# Side-chain changes in a minibinder against a MobA-like protein

The target is a MobA-like NTP transferase domain-containing protein from Synechococcus. Its site combines nonpolar helix surfaces, a proline-rich patch, and nearby strands and loops.

Target sequence: MLCGGRSRRMGRDKALLPHRHGGSLLQHACALALTTGLETVCLSSPGHGHRQHLATTPALRQVTVLEEQPPLEGPLLALGKLMTTYPGRPILLLACDLPNLTPPLLTTLATPLPPRRVRLATDGIRQQPLLASYGSGLAANLHQAVAAGVRSFRQWLPGLQVEWLRVPSTALVNLNNPQDLAATHDDNHP

The binder has 66 residues, with a short strand and two helices.

Starting binder: QKFILFGISRGRRDSSTTERAAERATKLLEKFVDKDPKLSKKEKRRYKRFIRRAARRVLRRIRRAQ

Predicted complex (target, then binder):
């Protein structure tokens, strides 16, 4: 069942969790994207208040908020919607629950990419499809895969030309609980 | 499972609006860094230098791509 906005008072929405440098994870990720000169889109679900949240910060008013109706079922379908909405454009896909993103990382990720290529972040062990650039010519391939029943990046990516971007493992850490956020900064590791 | 996804696309025309948005966002990030009680003064200066350098490089590219 879809959750309405006001009935969801629990802190389940990771986008609104505080970033260690201030603001919410969503505000921080949007600010990072804007500082790299990117046209920045927040793909959101109705009832999460992301449009109102971003509107409280004048510097973030340039962020376009797209709301899904009904909510999309997973990040691959979200990419498909972005490709439909912005045809012929490369898409940098960025999960907001990656608290260790930096401007240099995004700048490198956003470097021009051949139309049929994916630039995918890896630390040599894991790969992050939600820290990746997708070439401007991939929409038909993705839509055909989705029509054939593909629903995950793991199913879709093997047939594509992937350019790997080596990143530190810390850049791939997702926020799974509040303690991960507190432990990521300037920590002395015995 | 809530993912907040950002799409990036290059607009067909450069605009001072995009450049001003990037400048305002840079100032916001610097303010966030300044407010972090867990960072030393030295670490704050280092992060802000990082932010400014990366932003300047990209803003120059936007201006040239008009």
């Amino acid at each position: 069942m879809l959750c309405g906005g006001r009935s969801r008072r629990m802190g389940r929405d990771k986008a609104l969790l505080p970033h260690r440098h201030g603001g919410s994870l969503l505000q921080h990720a949007c600010a990072l994207a804007l500082t790299t000169g990117l046209e920045t889109v927040c793909l959101s679900s109705p009832g999460h208040g992301h449009r109102q949240h971003l509107a409280t910060t004048p510097a973030l008013r340039q962020v376009t908020v797209l709301e899904e109706q009904p909510p999309l079922e997973g990040p691959l379908l979200a990419l498909g919607k972005l490709m439909t909405t912005y045809p012929g454009r490369p898409i940098l896909l960025l999960a907001c629950d990656l608290p260790n993103l930096t401007p240099p990382l995004l700048t490198t990720l956003a470097t021009p990419l051949p139309p049929r290529r994916v630039r995918l972040a890896t630390d040599g062990i894991r790969q992050q499809p939600l820290l990746a650039s997708y070439g401007s010519g991939l929409a038909a391939n993705l839509h055909q895969a989705v029509a054939a029943g593909v629903r995950s990046f793991r199913q879709w990516l093997p047939g594509l030309q992937v350019e790997w971007l080596r990143v530190p493992s810390t850049a791939l850490v997702n926020l799974n609980n509040p303690q991960d956020l507190a432990a990521t900064h300037d920590d002395n590791h015995p | 499972q809530k993912f907040i996804l950002f799409g990036i696309s290059r607009g067909r025309r450069d605009s001072s609006t995009t450049e001003r948005a990037a400048e305002r966002a840079t100032k916001l990030l610097e303010k966030f860094v300044d407010k972090d009680p867990k960072l030393s003064k030295k670490e704050k200066r280092r992060y802000k230098r990082f932010i400014r350098r990366a932003a300047r490089r990209v803003l120059r590219r936007i201006r040239r791509a008009q």

Initially, the binder's first helix lies against target A31, L34, T35 and A59, its second helix meets target P103, P104 and T107, and its strand reaches target V41 and L94. All structures and effects on binding here come from computation, not experiment. Each variant is made from and compared with the baseline, the best design so far.

## R to K at position 61

Binder R61, in the second helix, has no steady contact with the target. What does lysine do here?

Prediction: The rank is about the same, and the baseline stays. K61 only grazes target T107, so exchanging these positive side chains probably matters little to the interface.

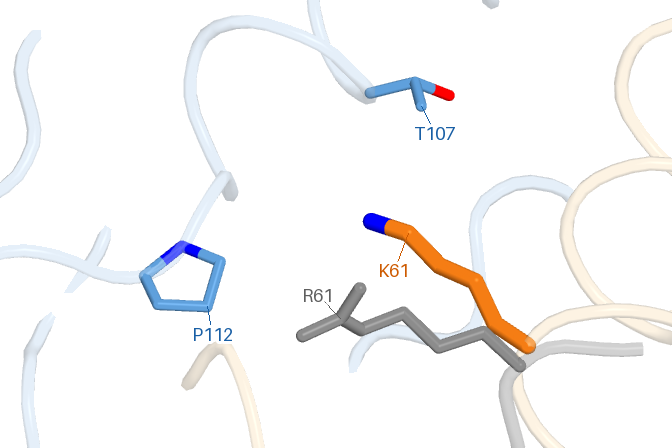
R to K at position 61, with the old side chain gray, the new one orange, and target T107 and P112 blue. The close-ups each come from a single predicted structure, whose polar contacts are dashed; the description keeps to bonds found in a majority of the models.

## I to L at position 8

Binder I8, in a loop, rests on target L38 and L92. How does its isomer leucine compare?

Prediction: Binding is expected to hold level, and I8 stays. L8 lightly brushes target L38, E39, P90 and I91, suggesting that the exact nonpolar shape is unimportant.

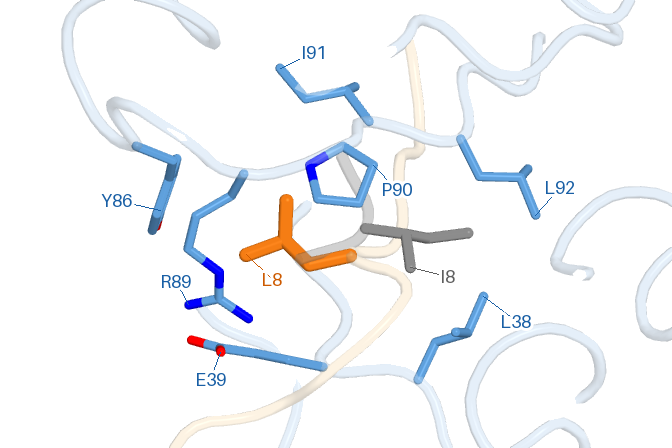
I to L at position 8, near target L38, E39, P90, I91 and L92.

## R to K at position 10

Binder R10, also in a loop, skims target R89 and P112. Does lysine make a difference?

Prediction: The variant roughly ties with the baseline and is set aside. K10 meets target E39, but opposite charges may gain little where water competes for them.

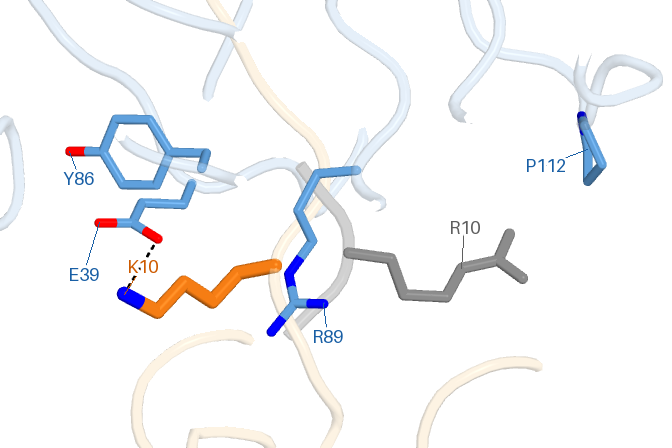
R to K at position 10, with target E39, R89 and P112.

## A to H at position 54

Binder A54, in the second helix, sits against target P103. What follows when histidine replaces it?

Prediction: The change is predicted to boost binding and joins the baseline. H54 contacts target P103, P104 and T107 and hydrogen-bonds to T107. Binder F50 gains target T102, while binder L29 loses target T35. The ring probably helps by covering the prolines while offering a polar partner to the threonine.

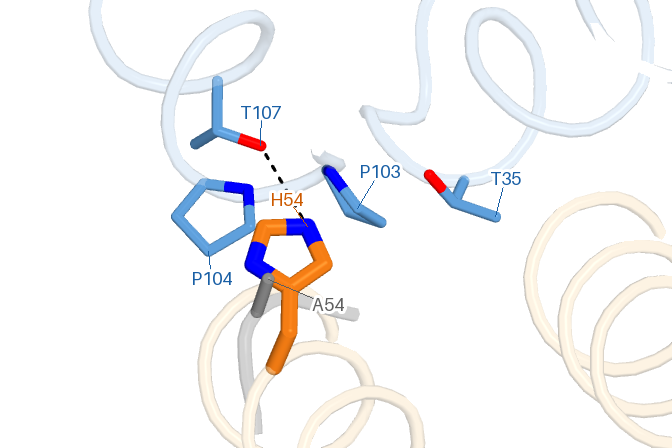
A to H at position 54, beside target T35, P103, P104 and T107.

## A to V at position 22

Binder A22, in the first helix, touches target T35. How does the larger, branched valine fare?

Prediction: It ranks better and is carried forward with H54. V22 has the same partner, so no new contact explains the gain. Its extra methyl groups may fill the space beside T35 more fully.

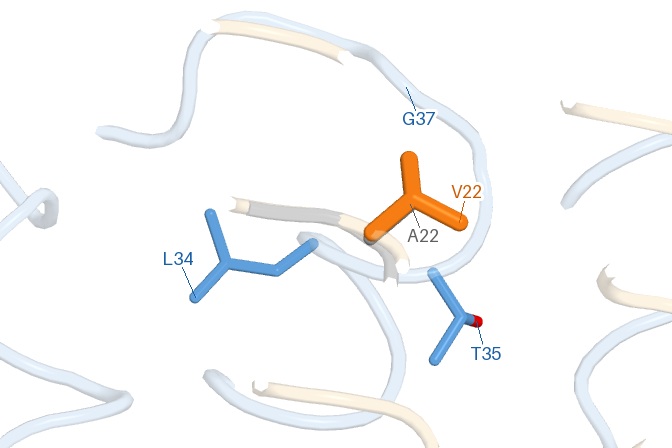
A to V at position 22, next to target L34, T35 and G37.

## R to K at position 24

Binder R24, in the first helix, leans on target A59. What happens with lysine?

Prediction: Modelled binding is essentially unchanged, so R24 remains. K24 still meets A59, plausibly because either side chain offers a hydrocarbon stretch. Binder F6 adds target L26 and C42, and binder G7 forms a backbone hydrogen bond with target V41, without lifting the rank.

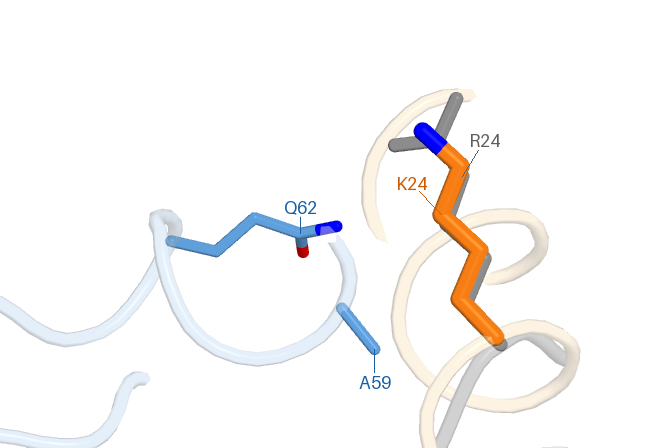
R to K at position 24, with target A59 and Q62.

## F to W at position 50

Binder F50, in the second helix, lies on target P104. Does a larger aromatic ring matter?

Prediction: The rank hardly moves, and F50 is kept. W50 spreads across target T102, P103 and P104, but phenylalanine may already supply most of the useful cover.

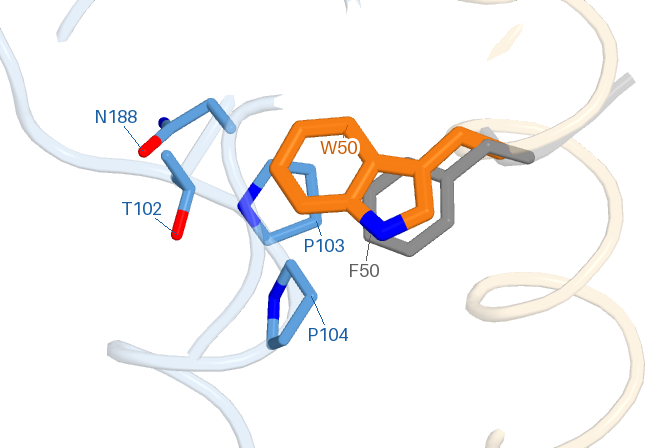
F to W at position 50, beside target T102, P103 and P104.

## I to V at position 8

In the current baseline, binder I8 only skirts target L38, E39, R89 and P90. What does shortening it to valine do?

Prediction: The two rank alike, leaving the baseline as it is. V8 stays in light contact with target L38, E39 and P90. Like leucine, it points to a tolerant loop position.

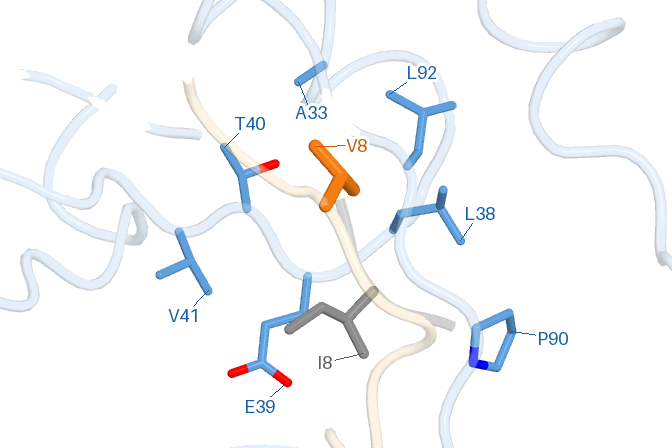
I to V at position 8, near target L38, E39, P90 and L92.

## L to R at position 28

Binder L28, in the first helix, nestles against target T57, A59 and L60. How does arginine fare there?

Prediction: It ranks far worse, and L28 stays. The variant cannot be placed reliably on the target, so its contacts are unknown. A long, charged side chain probably suits this largely nonpolar patch poorly.

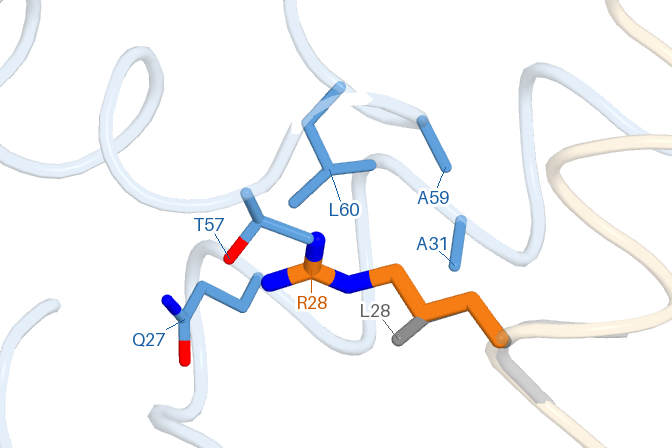
L to R at position 28, with the variant laid onto the earlier pose near target T57, A59 and L60.

## L to G at position 28

What if glycine removes the binder L28 side chain from its place against target T57, A59 and L60?

Prediction: This is predicted to diminish binding and is not kept. G28 scarcely reaches A59, and binder A25 trades target A31 for T35. Lost nonpolar packing would account for both results at this position, and glycine may also loosen the helix.

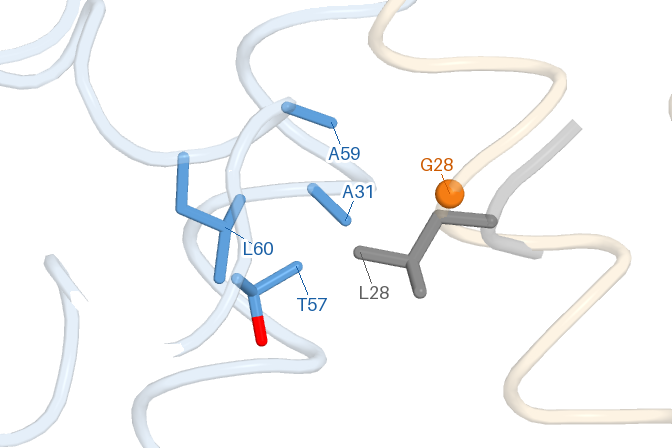
L to G at position 28, with target A31, T57, A59 and L60.

## L to Y at position 5

Binder L5, on the strand, makes only glancing contact with target V41, C42, L93 and L94. What is the effect of tyrosine?

Prediction: The variant ranks level with the baseline, which stands. Y5 meets target P75, A78 and L130 and forms a backbone hydrogen bond with target L43. Binder F6 gains target C42, and binder F6 and G7 form backbone hydrogen bonds with target L94 and V41, respectively. The contacts do not explain why the rank stays put.

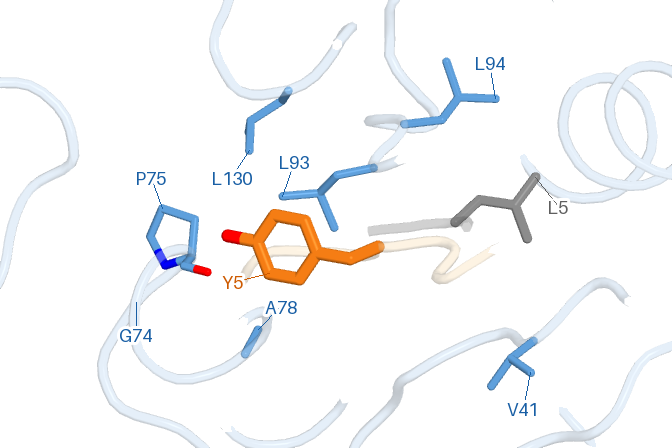
L to Y at position 5, among target V41, P75, A78, L94 and L130.

## L to K at position 29

Binder L29, in the first helix, contacts target H28, A31, L32 and T35 in this baseline. How does lysine compare?

Prediction: Lysine ranks worse, so L29 is retained. K29 keeps only A31, although binder L5 gains target L130 and binder F6 gains target L26 and C42. A flexible, charged chain likely covers this helix face less well than leucine.

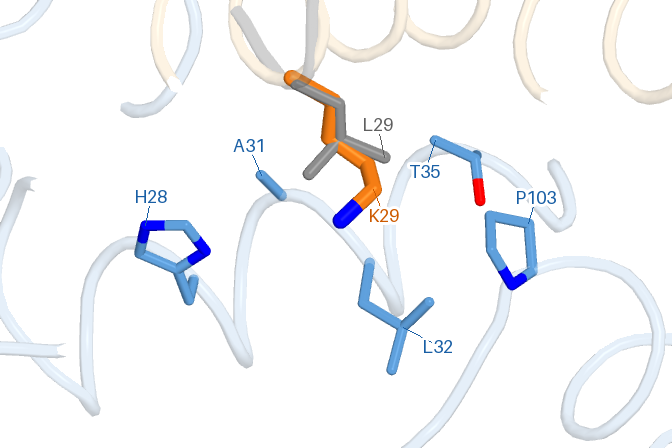
L to K at position 29, facing target H28, A31, L32 and T35.

## A to M at position 25

Binder A25, in the first helix, sits against target A31 and L34. What does the longer, nonpolar methionine do?

Prediction: It is predicted to diminish binding sharply, and A25 stays. No dependable arrangement of the complex emerges. The helices may approach so closely here that there is room only for a small side chain.

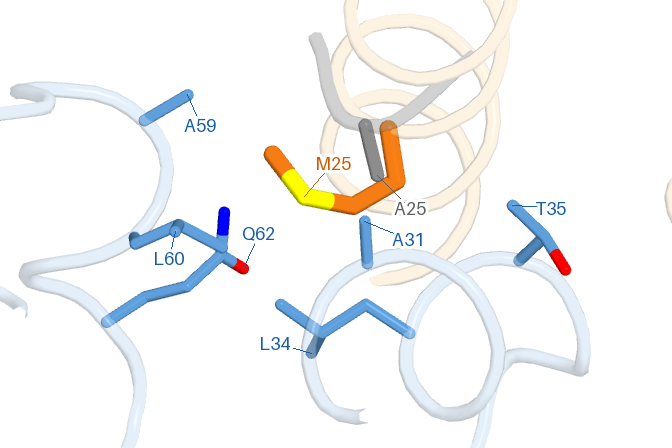
A to M at position 25, near target A31, L34, T35 and L60.

## L to F at position 5

Binder L5 is still in faint contact with target V41, C42, L93 and L94. What happens with phenylalanine?

Prediction: No real shift in binding is predicted, and L5 remains. Like tyrosine, F5 meets target P75, A78 and L130 and bonds to target L43 backbone to backbone, while binder F6 gains target C42. This position seems to accept various large, mostly nonpolar residues.

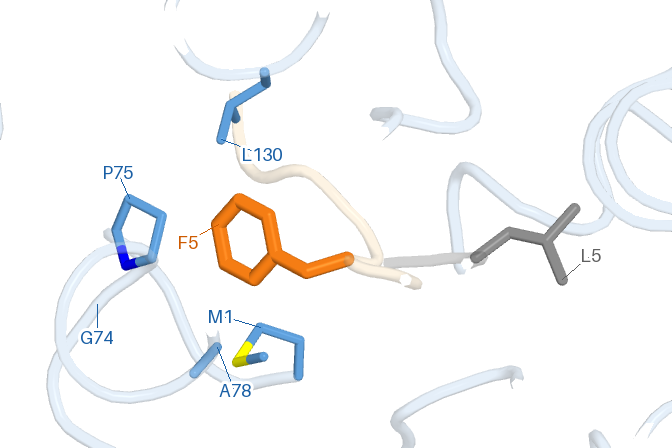
L to F at position 5, with the old binder laid onto the new pose near target P75, A78 and L130.

## V to L at position 58

Binder V58, in the second helix, rests on target T36. How does leucine, one carbon larger, fare?

Prediction: The variant ranks worse and is dropped. L58 still touches T36, but binder V22 loses target T35, while binder F3 and I4 gain target S44 and P75, respectively. The longer side chain may nudge the binder's helices out of their fit.

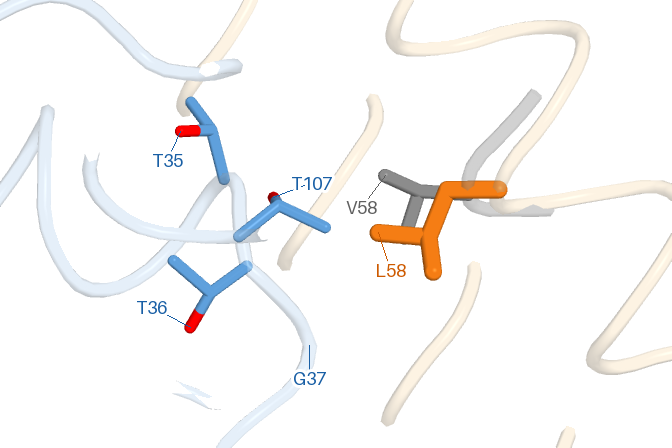
V to L at position 58, beside target T35, T36, G37 and T107.

## H to T at position 54

Binder H54 lies on target P103 and P104 and hydrogen-bonds to target T107 and the P103 backbone. What does threonine, another polar residue, do here?

Prediction: Threonine is predicted to diminish binding, so H54 stays. T54 keeps the proline contacts but loses the hydrogen bonds. Like alanine, it is probably too short to reach those polar partners.

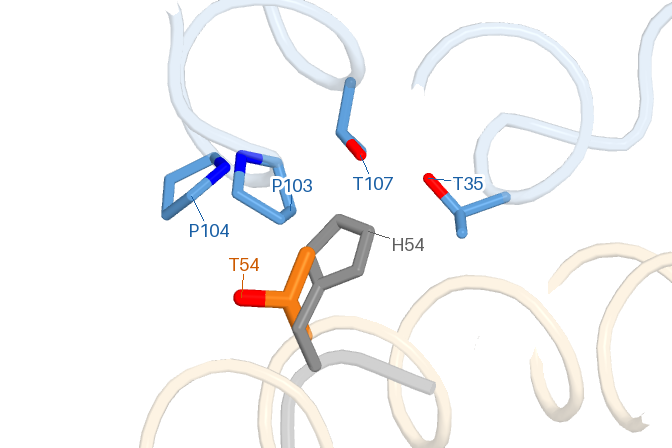
H to T at position 54, with target T35, P103, P104 and T107.

## I to L at position 51

Binder I51, in the second helix, makes no consistent target contact. What follows from exchanging it for leucine?

Prediction: This variant ranks better and becomes the baseline. L51 reaches target P103, and binder H54 gains target T35, while binder F32 loses target Q27. Branching farther from the backbone probably brings leucine's methyl groups to the proline, and may also suit the helix.

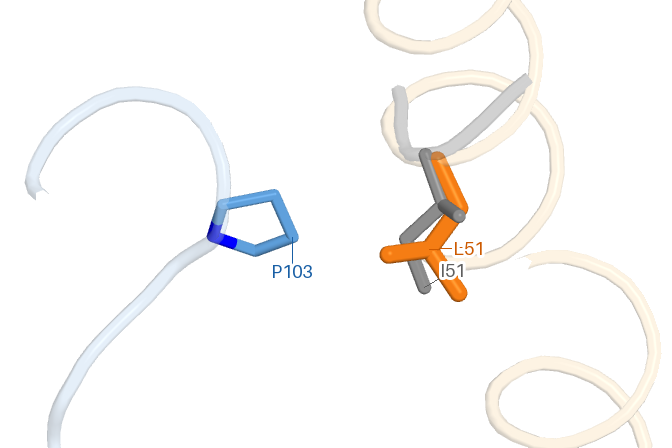
I to L at position 51, next to target P103.

## The resulting design

The best design combines A to V at position 22, I to L at position 51 and A to H at position 54. It ranks far better than the start, and its interface is modelled with confidence.

Final binder: QKFILFGISRGRRDSSTTERAVERATKLLEKFVDKDPKLSKKEKRRYKRFLRRHARRVLRRIRRAQ

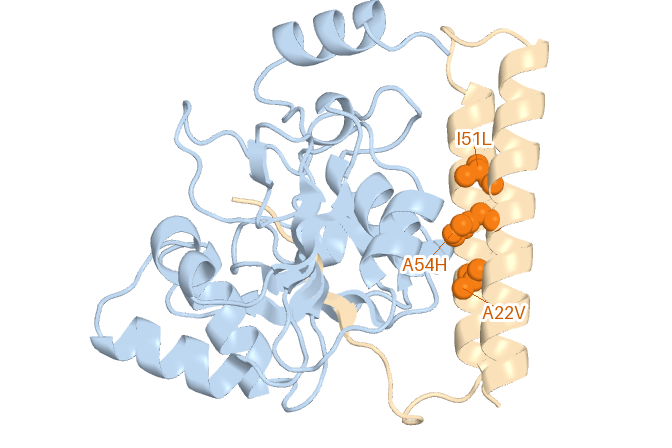
The final complex, with the target pale blue, the binder pale orange, and side chains that differ from the start as orange spheres.

## What this target wants from a binder

On the binder's first helix, the predictions favor a closely fitted nonpolar face: valine at 22 against target T35, alanine at 25 against target A31 and L34, leucine at 28 against target T57, A59 and L60, and leucine at 29 against target A31 and L32. Binder F32 and D36 also meet target H21, though no variant tests them.

On the second helix, they favor histidine at 54, which both covers target P103 and P104 and forms hydrogen bonds, along with leucine at 51 and valine at 58. Either phenylalanine or tryptophan serves at 50. The changes tried at binder positions 5, 8, 10, 24 and 61 make little difference, even when they add contacts.

The predictions argue most strongly against methionine's bulk at 25 and arginine at 28. They also disfavor glycine at 28, lysine at 29, a short side chain at 54 and leucine at 58.